# Tuning a nanobody against a Flavobacterium restriction endonuclease

The target is a restriction endonuclease from Flavobacterium.

Target sequence: MKSNIQAHLPKQIIVETSSENLYIVDYKKINGGDVEVLEDEPDVNYVHLKNAEGVCVCFTGFKDNALEIEAGFYSQQCECVVFPESCIETDWVLFIECKYSKDLKTASDVKNGYPKKMIDQVVESVKYFRGREIIGSNKRVNGILAIPTLMEEFSAFMFSPDLFLEILLQHKVKIRATNSAIIKSEKRITI

Starting nanobody, numbered sequentially along the chain: QVQLQESGGGLVQAGGSLRLSCAASGSTFNILFMGWYRQAPGKQREFVAISFSEREFYAGSVKGRFTISRDNAKNTVYLQMNSLEPEDTAVYYCNVYVRGKRYWGQGTQVTVSA

All structures and binding changes here come from a model's predictions of each variant's interface, not from measurements.

## Position 55 in CDR2

If R55Y were the only change to the starting design, would predicted binding stay the same?

Prediction: No, it would fall sharply. The binder's Arg55 forms a salt bridge with target Glu124. Tyrosine replaces that flexible, positive side chain with a neutral ring, and the variant cannot be placed reliably on the target.

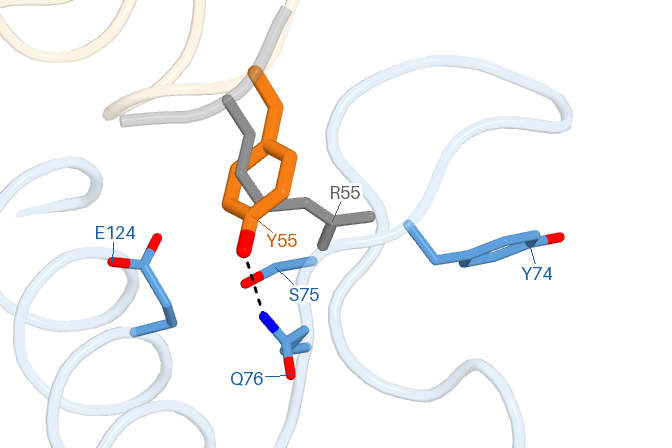
R55Y near target Tyr74, Ser75, Gln76 and Glu124, with the old side chain gray, the new one orange and target residues blue. In every panel, a dashed line is a polar contact in that particular model; the text counts only contacts that most of the models share.

Would R55S tighten or loosen the modelled grip?

Prediction: Loosen it. Serine also gives up the charge that pairs with target Glu124, and its placement is uncertain. With both a small and a large replacement faring worse, lost charge is a likelier explanation than crowding alone.

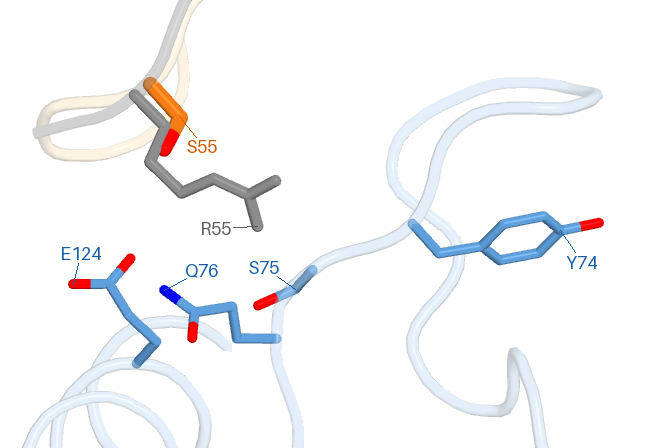
R55S beside target Tyr74, Ser75, Gln76 and Glu124.

## Position 99 in CDR3

Is R99Y expected to reinforce the interaction?

Prediction: No, it likely leaves it as is. The binder's Arg99 rests against target Glu133, whereas Tyr99 and its neighbor Gly100 make backbone hydrogen bonds to that residue. The exchange may roughly balance out, and the mutation is not kept.

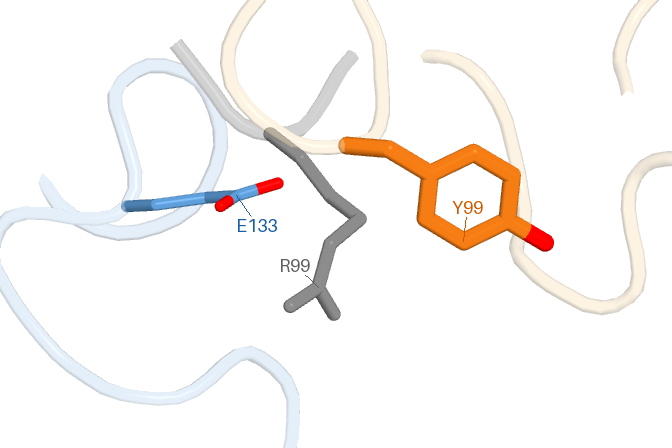
R99Y next to target Glu133.

## CDR2 and the neighboring loops

If S53W+R102K were the only difference from the starting design, would predicted binding hold steady?

Prediction: No, it would drop steeply. The binder's Ser53, in CDR2, hydrogen bonds to target Lys127, while Arg102 in CDR3 forms a salt bridge with target Glu70. Lysine preserves the charge and tryptophan adds considerable bulk, so crowding at 53 is plausible, but there is no dependable structure to confirm it.

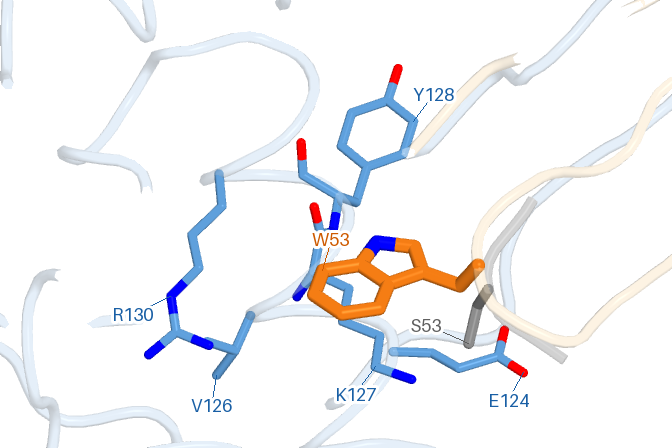
S53W, overlaid on the earlier design's pose, among target Glu124, Val126, Lys127, Tyr128 and Arg130.

Would S53W+F57I strengthen or weaken the predicted hold?

Prediction: Weaken it greatly. Besides losing the Ser53 hydroxyl, the binder gives up the Phe57 ring that lies against target Ile69 and Phe73. Isoleucine is hydrophobic but offers no flat aromatic face. The new arrangement is uncertain, and either mutation could contribute.

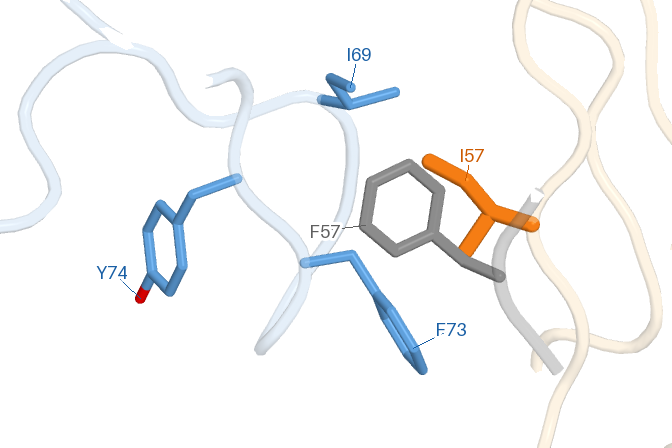
F57I beside target Ile69, Phe73 and Tyr74.

Is the modelled interaction likely to be reinforced by R55M+Y97E?

Prediction: No, likely undermined. Methionine has much of arginine's reach but cannot form the salt bridge to target Glu124. In CDR3, Tyr97 leans on target Arg132. Glutamate could in principle pair with that arginine, but no reliable complex emerges to show it.

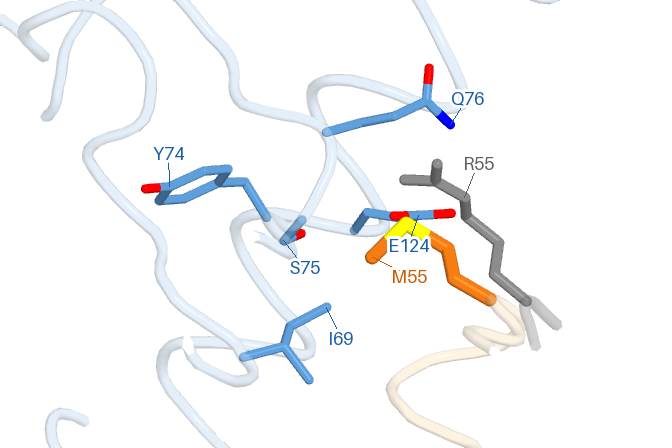
R55M, overlaid on the earlier design's pose, near target Ile69, Tyr74, Ser75, Gln76 and Glu124.

With S53P as the only mutation, would predicted binding be unchanged?

Prediction: No, it would decrease a great deal. Proline has no hydroxyl to offer target Lys127, and it restricts the backbone. Either effect could unsettle CDR2, though the modelled complex is too uncertain to say which.

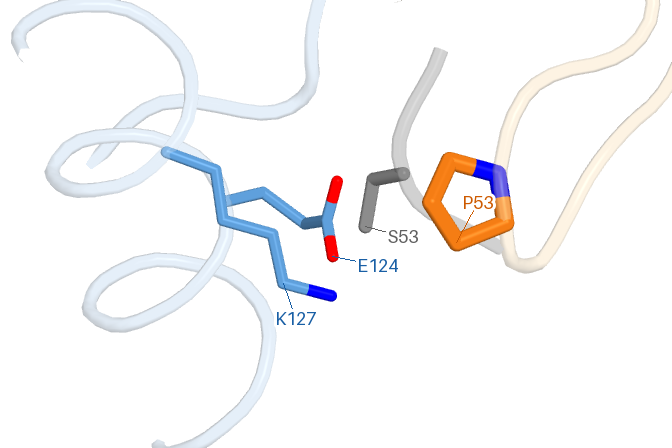
S53P near target Glu124 and Lys127.

Would F52Y+G100L tighten or loosen the computed grip?

Prediction: Loosen it. The binder's Phe52 nestles among target Ile69, Ser75, Lys127 and Tyr128, where an added hydroxyl may be hard to accommodate. Its Gly100 only grazes target Glu133, but leucine could restrict the loop's shape. Without a trustworthy structure, both remain guesses.

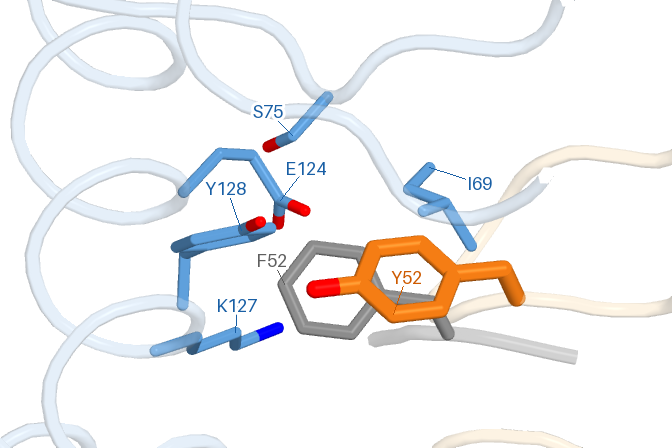
F52Y among target Ile69, Ser75, Glu124, Lys127 and Tyr128.

Is R55T expected to strengthen the interaction?

Prediction: No, it likely weakens it severely. Threonine is short and neutral, and the variant finds no convincing position on the target. Like tyrosine and serine, it points to the value of a positive charge that reaches target Glu124.

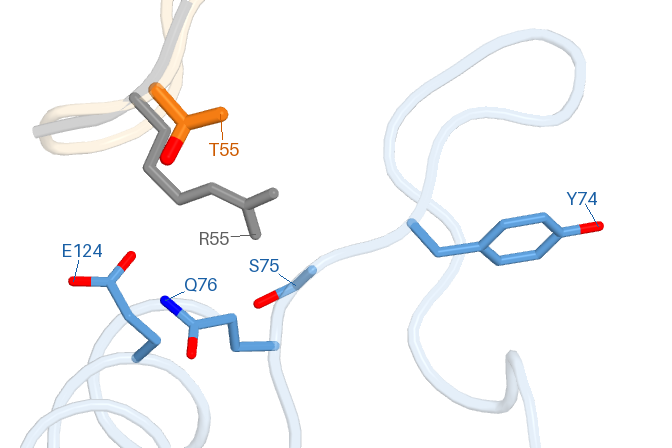
R55T beside target Tyr74, Ser75, Gln76 and Glu124.

If the starting design carried I50M+R55S, would predicted binding stay the same?

Prediction: No, it would fall sharply. The binder's Ile50 sits against target Ile69. The loss is larger than with R55S alone, suggesting that flexible methionine suits this spot less well than branched isoleucine, although its new contacts are unclear.

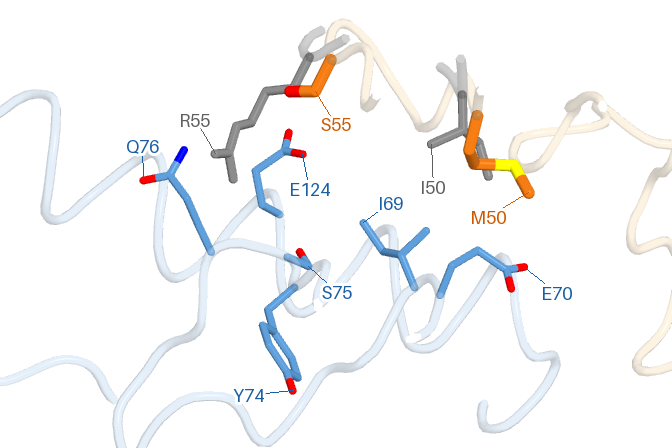
I50M+R55S with target Ile69, Glu70, Tyr74, Ser75, Gln76 and Glu124.

Would F33A+S53N firm up or relax the modelled hold?

Prediction: Relax it drastically. Phe33 in CDR1 touches target Ile69, Tyr128, Gly131 and Arg132, a surface alanine is too small to cover. Asparagine can hydrogen bond, but may not meet target Lys127 as serine does. The binder's position is uncertain, and the two effects cannot be separated.

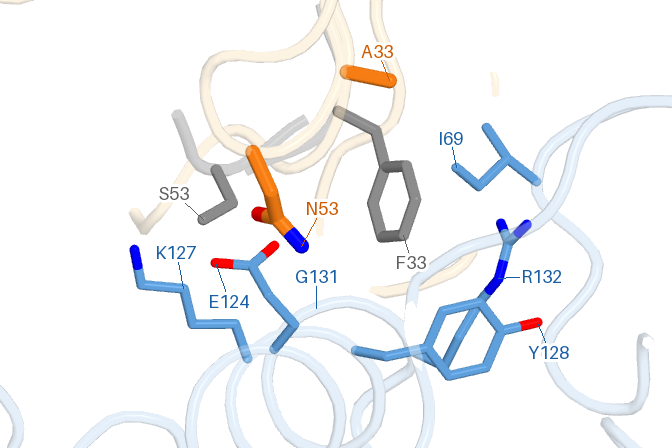
F33A+S53N with target Ile69, Glu124, Lys127, Tyr128, Gly131 and Arg132.

Is S53T+F57Y likely to reinforce the predicted interaction?

Prediction: No, it likely undermines it. Threonine adds a methyl beside the hydroxyl that bonds to target Lys127, and tyrosine adds a hydroxyl to the ring facing target Ile69 and Phe73. No clear binding mode results, hinting that at least one site has little tolerance. The starting nanobody remains the best design so far.

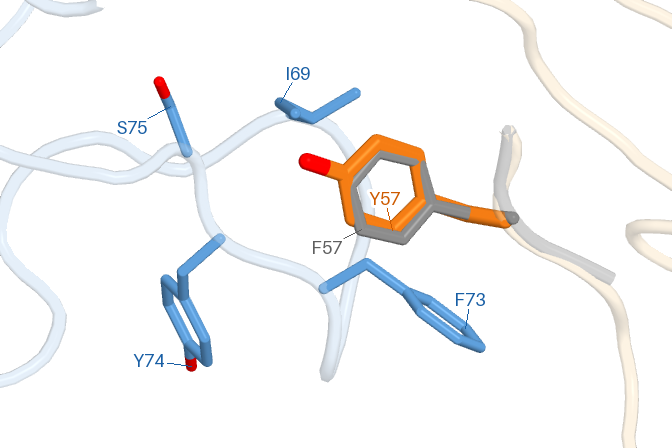
F57Y near target Ile69, Phe73, Tyr74 and Ser75.

## Positions 32, 100 and 102 in CDR1 and CDR3

If L32F+R102K were the only difference from the best design so far, would predicted binding remain the same?

Prediction: No, it would increase. The binder's Leu32 contacts target Lys127 and Gly131, while the larger Phe32 lies against Arg130 and Gly131 on the same helix. Lys102 does not maintain arginine's salt bridge to target Glu70 in this model, and the binder's Ser53 gains contact with target Glu124. A flat ring may suit the surface that glycine leaves open, but neither mutation is tested alone. Both carry forward.

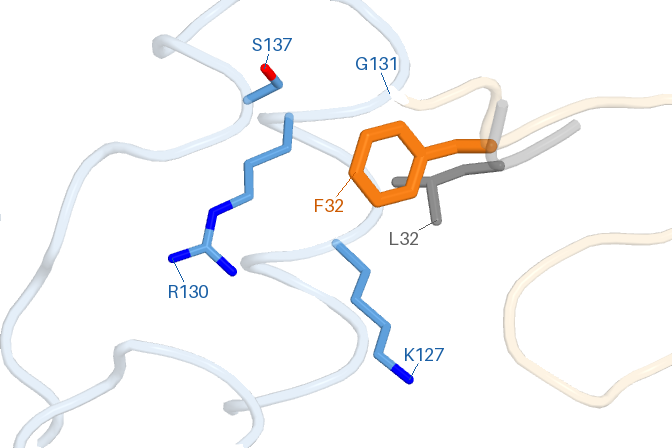
L32F beside target Lys127, Arg130, Gly131 and Ser137.

Would adding G100K tighten or loosen the modelled grip?

Prediction: Tighten it. Where Gly100 only brushes target Glu133, Lys100 lies against it, makes a backbone hydrogen bond to it, and also hydrogen bonds to target Asn4. The long side chain's reach appears to outweigh two lost contacts, binder Phe52 with target Glu124 and binder Arg99 with target Glu133. G100K joins the best design so far.

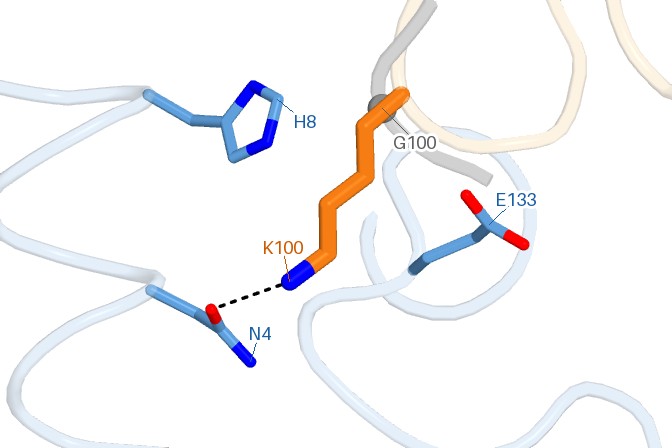
G100K with target Asn4, His8 and Glu133.

## The edges of CDR1 and CDR2

Is the interaction expected to be reinforced by F29D+Y58F?

Prediction: Yes, likely reinforced. Binder position 29 has no stable contact before or after, and position 58 only skims target Phe73 either way, so their own contacts do not explain the gain. Nearby, the binder's Asn30 gains a hydrogen bond to the backbone of target Arg130. Its Phe32 trades target Arg130 for Ile69 and Tyr128, while its Phe33 leaves target Tyr128 and Gly131. CDR1 may be settling into a better fit, and both mutations are kept.

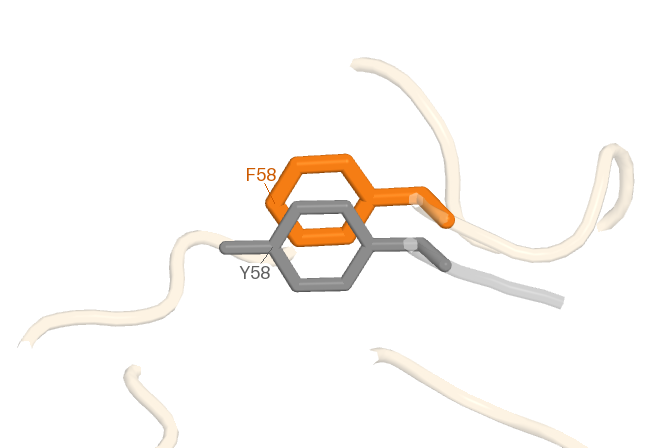
Y58F, with no target residue close enough to be drawn.

If E54W+R55S were added to the best design so far, would predicted binding hold steady?

Prediction: No, it would drop steeply. The binder's Glu54 has no lasting contact, whereas Trp54 touches target Asp120, Val123, Glu124 and His171. Binder Ser53 and Ser55 both hydrogen bond to target Glu124, and binder Phe52 gains contact with target Lys127. However, Arg55's salt bridge to target Glu124 and its hydrogen bond to the backbone of target Tyr74 disappear. The new contacts apparently cannot replace them, though tryptophan may carry its own cost. The pair is dropped.

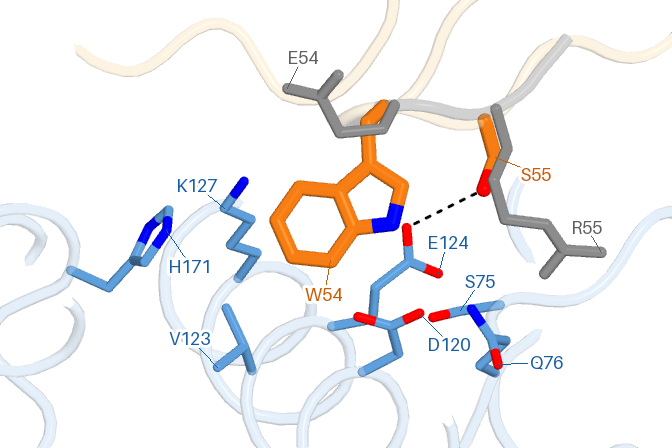
E54W+R55S among target Ser75, Gln76, Asp120, Val123, Glu124, Lys127 and His171.

## The whole interface

The best design overall carries F29D+L32F+Y58F+G100K+R102K. It is predicted to bind far better than the start, with a confidently modelled interface.

Final sequence: QVQLQESGGGLVQAGGSLRLSCAASGSTDNIFFMGWYRQAPGKQREFVAISFSEREFFAGSVKGRFTISRDNAKNTVYLQMNSLEPEDTAVYYCNVYVRKKKYWGQGTQVTVSA

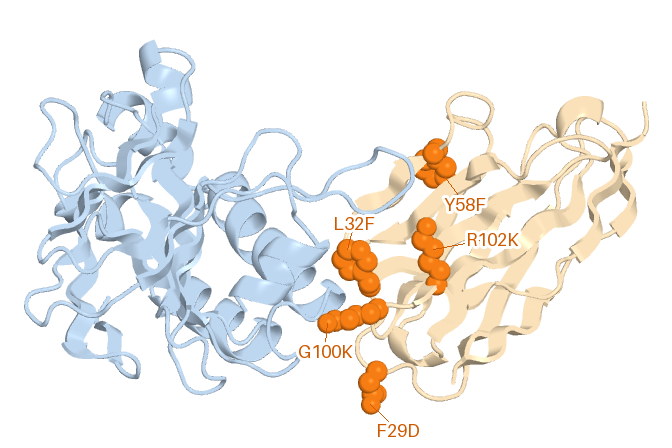
The final complex, with the target pale blue, the binder pale orange and side chains that differ from the start as orange spheres.

The predictions favor a hydrophobic center around target Ile69, Phe73 and Tyr128, supplied by binder Phe32, Phe33, Ile50, Phe52, Phe57 and framework Phe47. Around it, they favor long, positive side chains facing the target's glutamates: Arg55 at Glu124, Lys100 at Glu133, and Lys102, which does form a salt bridge with Glu70 in the final model. Binder Asn30, Tyr37, Ser53 and Tyr97 add hydrogen bonds to target Arg130, Glu70, Lys127 and Arg132, respectively.

Above all, the predictions favor keeping arginine at 55 and a small serine at 53, since every variant replacing either fares worse. They also discourage shrinking Phe33 or altering Ile50, Phe52 or Phe57, although that evidence comes from paired mutations. The favored designs leave this core intact and adjust its surroundings, without trading the salt bridge at 55 for extra contact area.